Q: The target is elongation factor Ts from Eubacteriales.

Target sequence: MLATHMGGKIGVLVDVETDVVNDAVKEMAKNVAMQIAALKPQYTSDSEVSAEYIEYEKEILMAQIQNDPKESQKPAKVIEGMITGRIKKELKEICLLDQTYVKAEDGKQSVAKYVERVAKENGAKITVKGFVRYETGDGIEKKEENFAEEVAKQMEN

Starting minibinder: QSLKHPPYFILLDKKGEAILPILRVTQEQFKEFKSLAESGDEEKLERLIEELEEESEREEKEKKKSQ

In silico complex, binder last:
Amino acid sequence: MLATHMGGKIGVLVDVETDVVNDAVKEMAKNVAMQIAALKPQYTSDSEVSAEYIEYEKEILMAQIQNDPKESQKPAKVIEGMITGRIKKELKEICLLDQTYVKAEDGKQSVAKYVERVAKENGAKITVKGFVRYETGDGIEKKEENFAEEVAKQMEN
Amino acid sequence: QSLKHPPYFILLDKKGEAILPILRVTQEQFKEFKSLAESGDEEKLERLIEELEEESEREEKEKKKSQ
């Protein structure tokens, strides 16, 4: 029981610029952090994504299309549109503000729209400036090591 | 008046459930956490998380005193 509750943690810090601080904005920050923990975005917005990354991803997608006998036979302009569309979909998955908000009632509302709604409902100007996500990937192993070290320290006293 | 940049710290378990109440941190703590995450200094990150856990527990005790 204790080992599973103490193993593996996800720390999320969210930098929220806001002119209103109340319980609604705090709840919004919590919901955004839970989104980050669950979906592991790499960026806050798509403006942070490098051109080199996008070109690399286009090369991968082109290779995938060329290896699919049905898709590789399509006209070049159609393939170009497919790659553009798949890149746009990928950016929506890795950029927090463009992700579909997991608690969206319509299953479509983006995180950006959720934040905008909270801002309007509370008379606030809210910007998610950035975030940091850290998962203790070796939490179980580190906890076991820490336990042994803790016992050793107490035995020295 | 306004806390224009109230960075929030949320600690979650692997299932995505909050372990501790949301904590406001300083911009300095946010920047330190970000720098450590980018450099991959896991030992210092773990220590900072422990400090934030302790701060959250202190705030909970203070809230109970004011109730």
């Amino acid at each position: 029981m204790l080992a599973t509750h103490m193993g593996g943690k996800i720390g999320v810090l969210v930098d929220v610029e806001t002119d209103v601080v109340n319980d609604a904005v705090k709840e919004m920050a919590k919901n955004v952090a839970m989104q980050i923990a669950a979906l592991k975005p790499q960026y806050t917005s798509d403006s942070e994504v490098s051109a080199e990354y996008i070109e690399y991803e286009k090369e991968i997608l082109m290779a995938q299309i060329q290896n699919d006998p049905k898709e590789s036979q399509k006209p070049a302009k159609v393939i170009e549109g497919m790659i553009t569309g798949r890149i746009k979909k990928e950016l929506k998955e890795i950029c927090l503000l463009d992700q579909t908000y997991v608690k969206a009632e319509d299953g479509k509302q983006s995180v950006a729209k959720y934040v905008e709604r909270v801002a309007k409902e509370n008379g606030a100007k809210i910007t998610v400036k950035g975030f940091v996500r850290y998962e203790t990937g070796d939490g179980i192993e580190k906890k076991e090591e820490n336990f042994a070290e803790e016992v050793a320290k107490q035995m020295e006293n | 008046q306004s806390l224009k940049h109230p960075p929030y710290f949320i600690l979650l378990d692997k299932k995505g459930e909050a372990i501790l109440p949301i904590l406001r941190v300083t911009q300095e703590q946010f920047k330190e956490f970000k720098s450590l995450a980018e450099s991959g200094d896991e030992e210092k990150l773990e220590r900072l998380i422990e400090e934030l856990e302790e701060e959250s527990e202190r705030e909970e005790k203070e809230k109970k005193k004011s109730q």

All structures and binding effects here are computed, not measured.

In the first trial, is Glu46Phe + Glu53Phe predicted to weaken or strengthen the binder's association with the target?

A: Weaken it. On the binder's second helix, Glu46 hydrogen-bonds to target Tyr134 and Glu53 forms a salt bridge with target Lys9. Phenylalanine can supply neither interaction, which may explain why the variant has no reliable placement.

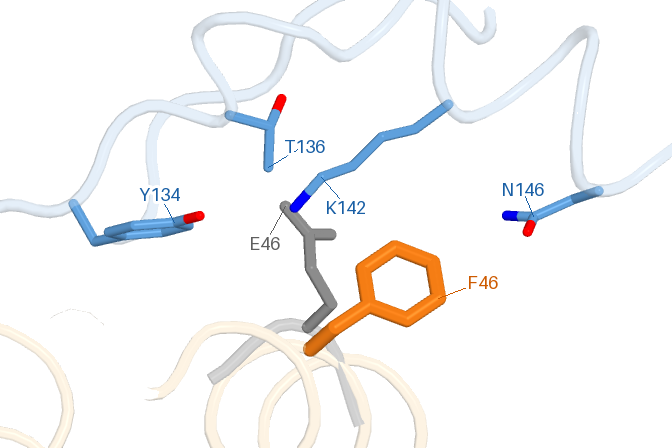
Glu46Phe overlaid on the earlier pose, with the old side chain gray, the new one orange, and target residues including Tyr134 and Thr136 blue. The close-ups each come from a single predicted structure, whose polar contacts are dashed; the text goes by what most predictions agree on, which may be fewer bonds.

Q: Is Asp13Glu + Leu45Arg expected to let the binder engage the target more strongly?

A: No, much less strongly. The binder's loop residue Asp13 only grazes the target, while its Leu45 rests against target Tyr134. Arginine may be a poor substitute in that hydrophobic contact, but the binding geometry is uncertain and neither mutation is isolated.

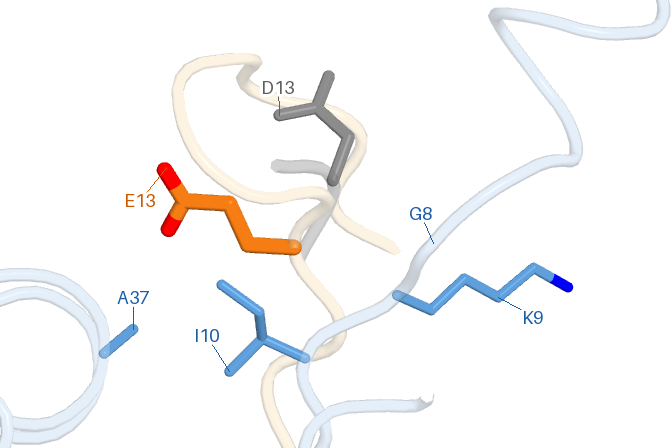
Asp13Glu overlaid on the earlier pose, near target Gly8, Lys9 and Ile10.

Q: Would Ala18Phe + Glu46Tyr be predicted to bind weaker than the best design so far, or stronger?

A: Weaker, most likely. Binder Ala18 sits in a loop, just brushing target Lys30, and Glu46 lies against target Tyr134 and Thr136. Two added rings could crowd these sites, though no dependable model of the complex emerges to show it.

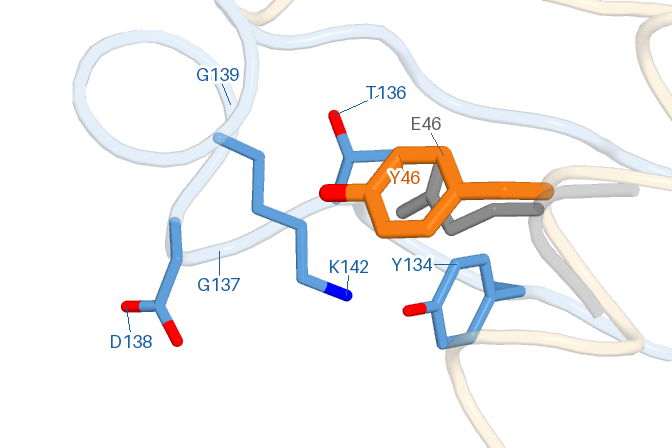
Glu46Tyr overlaid on the earlier pose, near target Tyr134, Thr136 and Gly137.

Q: Does Tyr8Asn + Gln29Met weaken or strengthen the predicted association?

A: It weakens it greatly, leaving the placement unresolved. Tyr8, on the binder's first strand, pairs its backbone with target Val14 and nestles against target Val16, Lys26 and Ala29. Small, polar asparagine would cover that largely nonpolar patch poorly. Binder Gln29 has no consistent target contact, so position 8 is the likelier cause.

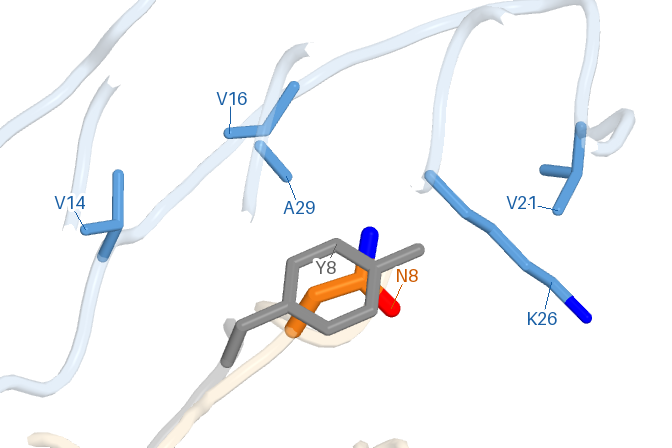
Tyr8Asn beside target Val14, Val16, Lys26 and Ala29.

Q: Will Leu11Val + Lys34Tyr give stronger modelled engagement?

A: No, far weaker. Binder Leu11 leans on target Lys9 from the strand, and binder Lys34 on target Val132 from the first helix. Valine shortens one contact residue and tyrosine enlarges the other, but without a trustworthy pose their effects cannot be separated.

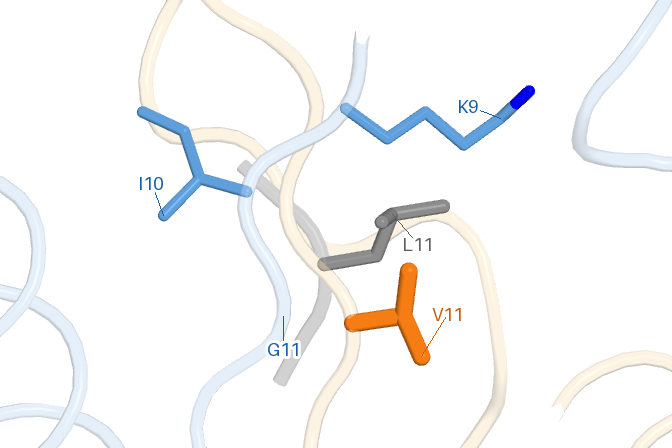
Leu11Val beside target Lys9, Ile10 and Gly11.

Q: Would His5Tyr + Leu12Phe + Lys34Ser + Glu46Arg be expected to bind weaker or stronger?

A: Probably weaker. All four binder positions touch the target: His5 at Glu17, Leu12 at Ile10 and Met34, Lys34 at Val132, and Glu46 at Tyr134. Extra bulk on the strand, a shorter side chain at 34 or the charge reversal at 46 could each matter. The variant's position on the target is uncertain.

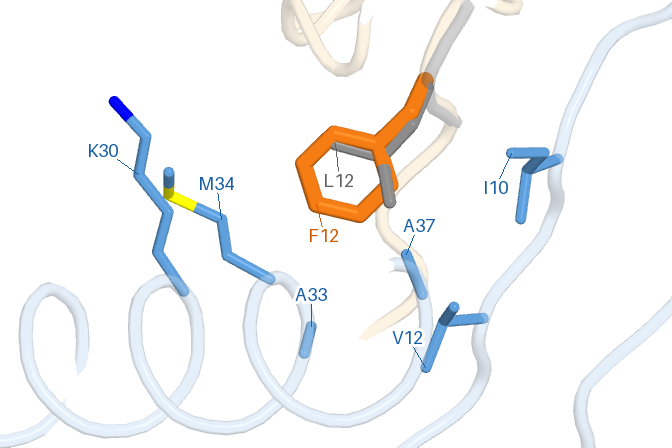
Leu12Phe among target Ile10, Val12, Ala33, Met34 and Ala37.

Q: Is Lys4Arg + Tyr8Phe predicted to weaken or strengthen the association?

A: Strengthen it greatly, making this the best design so far. Binder Phe8 keeps the backbone bond to target Val14 and the contacts with target Val16, Lys26 and Ala29. Dropping the hydroxyl may suit that nonpolar patch, although the mutation is not tested alone. Binder Lys4 only skimmed target Glu17, and Arg4 finds no steady partner here. Binder Ile22 gains target Lys26 while binder Phe33 loses target Tyr134, small shifts that do not explain so large a gain.

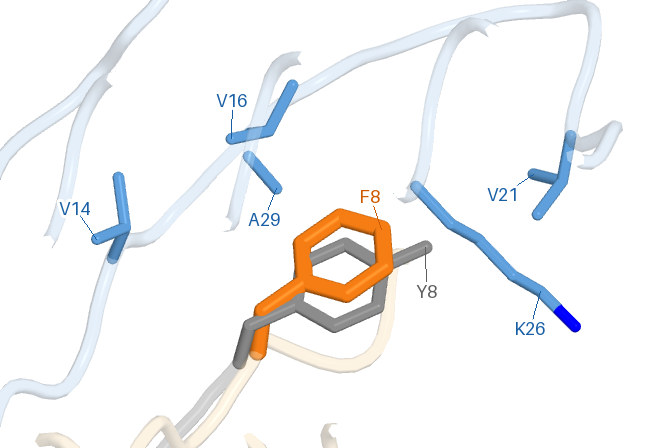
Tyr8Phe beside target Val14, Val16, Lys26 and Ala29.

Q: Will adding Leu3Pro + Lys14Glu make the predicted engagement stronger?

A: No, much weaker. Binder position 3 stays clear of the target with either residue. In the loop after the strand, binder Lys14 touches target Gly8, whereas Glu14 touches target Gly7, and binder Leu12 picks up target Ala33. The charge reversal is a suspect, but these contacts do not account for the drop.

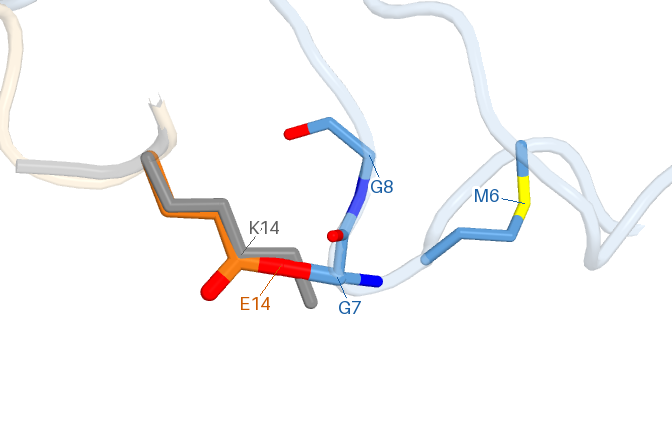
Lys14Glu near target Met6, Gly7 and Gly8.

Q: Would Phe9Asn + Asp13Leu + Lys14Asp + Gln27His bind weaker or stronger in the predictions?

A: Much weaker, most likely, with no clear docking position. Binder Phe9 covers target Leu13, a hydrophobic contact ill suited to asparagine, and binder Gln27 hydrogen-bonds to target Asp15, which histidine may not reproduce. The binder's loop near target Gly8 also loses an acid at 13 and gains one at 14. Any of these could contribute.

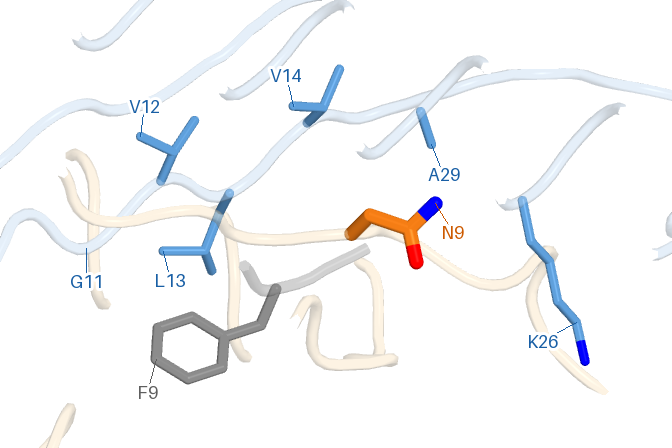
Phe9Asn overlaid on the earlier pose, near target Val12, Leu13 and Val14.

Q: Does Ile22Pro + Glu46Asp weaken or strengthen the modelled association?

A: It strengthens it, and both mutations are carried forward. Binder Pro22 keeps isoleucine's contact with target Lys26 and may stiffen its loop. The shorter Asp46 retains the hydrogen bond to target Tyr134 but gives up target Thr136 and a bond to the backbone of target Gly137. Elsewhere, binder Leu3, Ile10 and Leu12 gain target Asp19, Ala29 and Ala33 respectively, suggesting a better-seated strand.

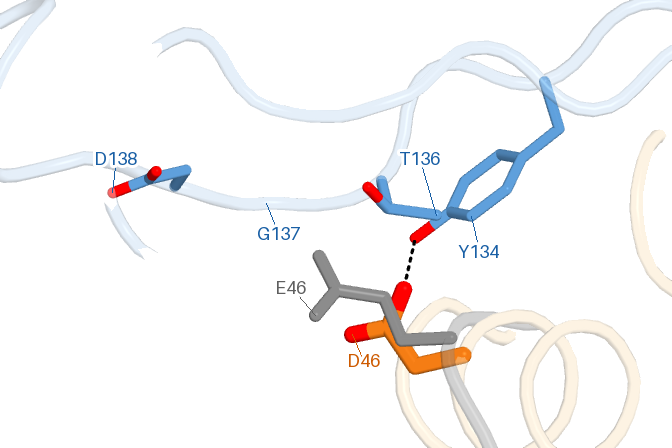
Glu46Asp beside target Tyr134, Thr136 and Gly137.

Q: Is Phe8Ile + Leu12Ile + Ala18Gln + Phe33Leu expected to engage the target more strongly?

A: No, far less strongly, and the pose becomes doubtful. The binder gives up two rings: Phe8, by target Val16, Val25, Lys26 and Ala29, and Phe33, by target Leu13, Val132 and Tyr134. Smaller side chains may leave gaps there. Its Leu12, beside target Met34, also changes shape, and its Ala18 grows beside target Lys30, so the cause remains open.

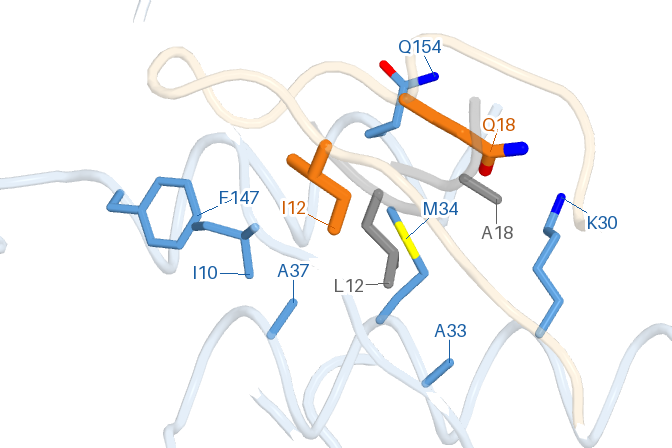
Leu12Ile + Ala18Gln near target Ile10, Lys30, Ala33 and Met34.

Q: Would Phe9Met + Asp46Glu be predicted to bind weaker than the best design so far, or stronger?

A: Very much weaker, with no settled binding mode. Glutamate at binder position 46 bonded to target Tyr134 in earlier designs, so its return seems unlikely to explain everything. Flexible methionine may be a poor replacement for the flat ring of binder Phe9 against target Leu13.

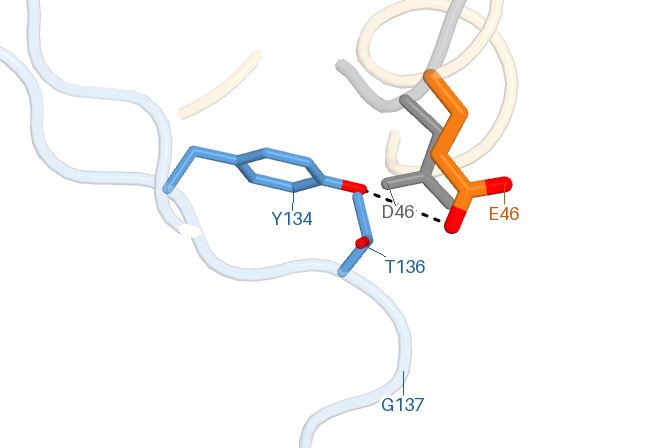
Asp46Glu beside target Tyr134, Thr136 and Gly137.

Q: Does Leu11Phe + Gly16Glu weaken or strengthen the computed association?

A: It weakens it sharply. A ring may not fit where binder Leu11 meets target Lys9. Binder Gly16 lies at the fringe of target Met34, and its loop may need backbone angles that glycine adopts most easily. With no reliable complex, both ideas remain inferences.

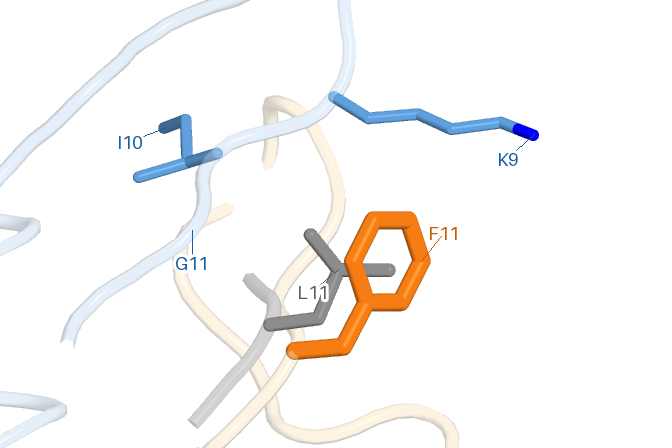
Leu11Phe beside target Lys9, Ile10 and Gly11.

Q: Will Leu3Pro + Pro6Val + Leu11Ile + Ala37Val give stronger predicted engagement?

A: Yes, stronger, and all four are kept. Binder Pro3 holds leucine's contacts with target Glu17, Thr18 and Asp19 and adds target Lys125, so this proline, part of an earlier losing pair, is acceptable here. Binder Val6 keeps the backbone bond to target Val16 and extends from target Thr18 to Val21. Binder Ile11 still meets target Lys9, and Val37 rests on target Val132, which alanine scarcely reached.

Valine and isoleucine favor strands, which may help at 6 and 11, though no mutation can claim the credit alone. Target Asp15 also trades its hydrogen bond with binder Gln27 for one with binder His5.

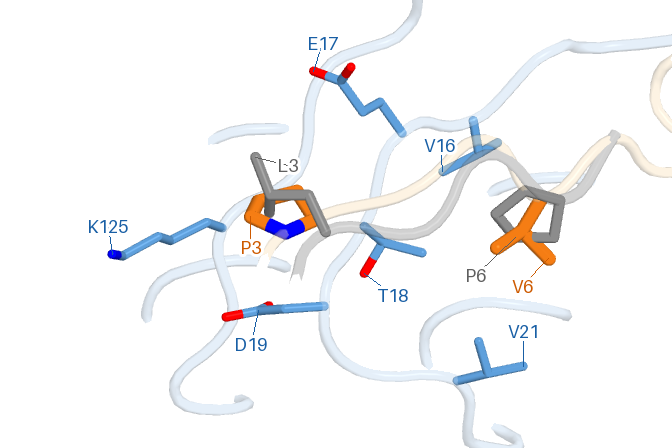
Leu3Pro + Pro6Val along target Val16, Glu17, Thr18, Asp19, Val21 and Lys125.

Q: Would Pro7Ile + Leu12Val be expected to bind weaker or stronger?

A: Probably neither; it is roughly equal and is not adopted. Binder Ile7 lies against target Asp15, which proline only grazed. Binder Val12 keeps its backbone bond to target Ile10 and still touches target Met34 and Ala37, but loses packing against target Ile10 and Val12. Binder Lys14 gains a salt bridge with target Glu135. The gains and losses may cancel.

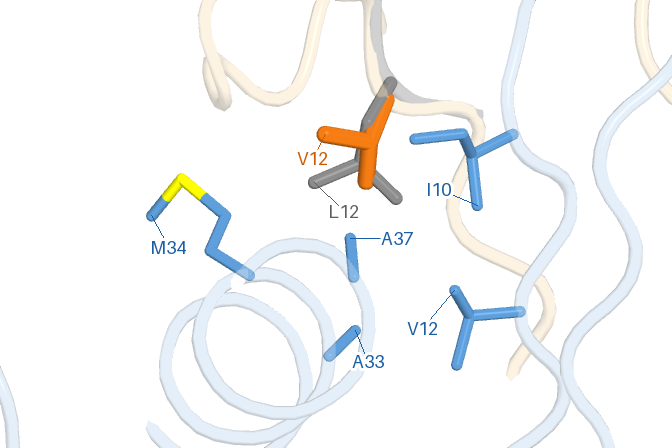
Leu12Val among target Ile10, Val12, Met34 and Ala37.

Q: Is Val6Asn + Phe9Leu + Lys34Tyr + Glu42Pro predicted to weaken or strengthen the association?

A: Weaken it greatly. Binder Asn6 keeps its backbone bond but loses target Val21, while Leu9 still touches target Leu13 with a smaller side chain. Binder Pro42 nearly loses glutamate's contact with target Tyr134 and could disturb the second helix. Binder Tyr34 keeps target Val132 and adds target Phe147, Ala148 and a bond to the backbone of Glu144, so new contacts alone do not ensure a better prediction.

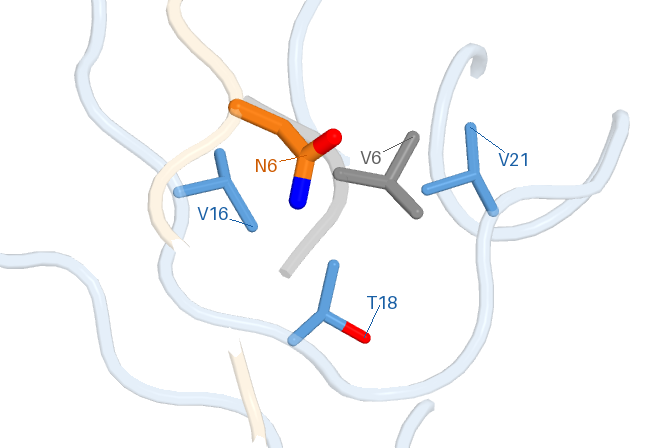
Val6Asn beside target Val16, Thr18 and Val21.

Q: Will Ser2Ala + Phe30Leu let the binder engage more strongly in the model?

A: No, about as strongly, so the best design so far stays. Binder position 2 only brushes target Asp19 either way. On the binder's first helix, Leu30 keeps target Leu13 and Asp15 but loses phenylalanine's reach to target Gly130, Phe131 and Val132. Those extra contacts appear dispensable.

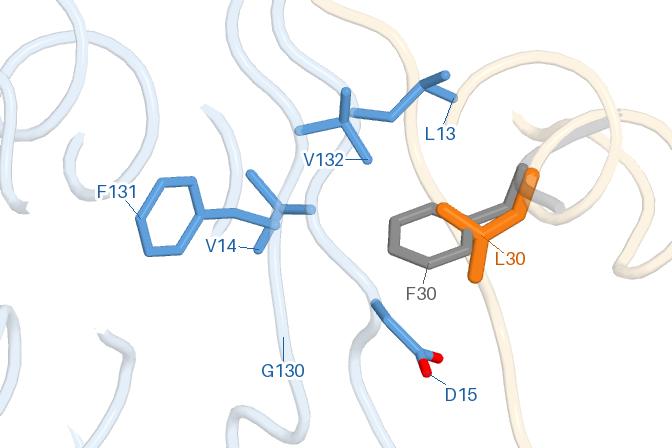
Phe30Leu among target Leu13, Asp15, Gly130, Phe131 and Val132.

Q: Which design comes out best overall?

A: The one carrying Leu3Pro + Lys4Arg + Pro6Val + Tyr8Phe + Leu11Ile + Ile22Pro + Ala37Val + Glu46Asp. It is predicted to bind far better than the start, with a confidently modelled interface.

Final sequence: QSPRHVPFFIILDKKGEAILPPLRVTQEQFKEFKSLVESGDEEKLDRLIEELEEESEREEKEKKKSQ

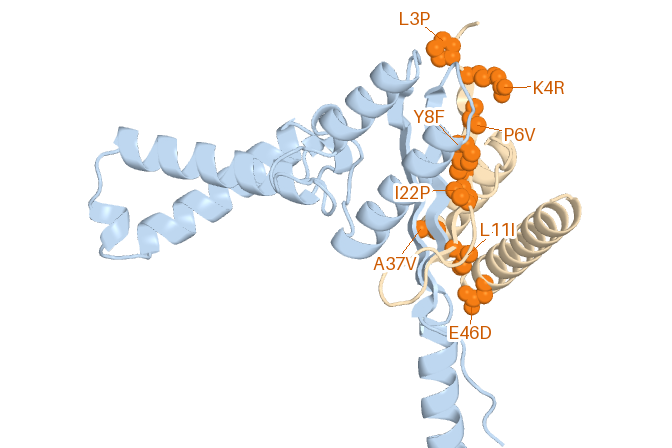
The final complex, with the target pale blue, the binder pale orange and the side chains that differ from the start as orange spheres.

Q: What does this target want from a binder?

A: The predictions favor a strand whose positions 4, 6, 8, 10 and 12 pair backbones with target Thr18, Val16, Val14, Val12 and Ile10. Its preferred side chains are hydrophobic: valine at 6, phenylalanine at 8 and 9, isoleucine at 10 and 11, and leucine or perhaps valine at 12. Prolines suit the binder's loops at 3 and 22.

On the binder's helices, the predictions favor nonpolar residues at 30, 33, 37, 45 and 49, covering target Leu13, Val132 and Tyr134, with leucine apparently sufficient at 30. Binder Asp46 supplies a hydrogen bond to target Tyr134, and binder Glu53 a salt bridge to target Lys9.

They disfavor variants with asparagine at binder position 6, 8 or 9, no ring at 8 or 9, an acid at 14, bulky residues at 46, arginine at 45 or proline at 42. Every mutation came with others, so these preferences rest on combinations rather than isolated effects.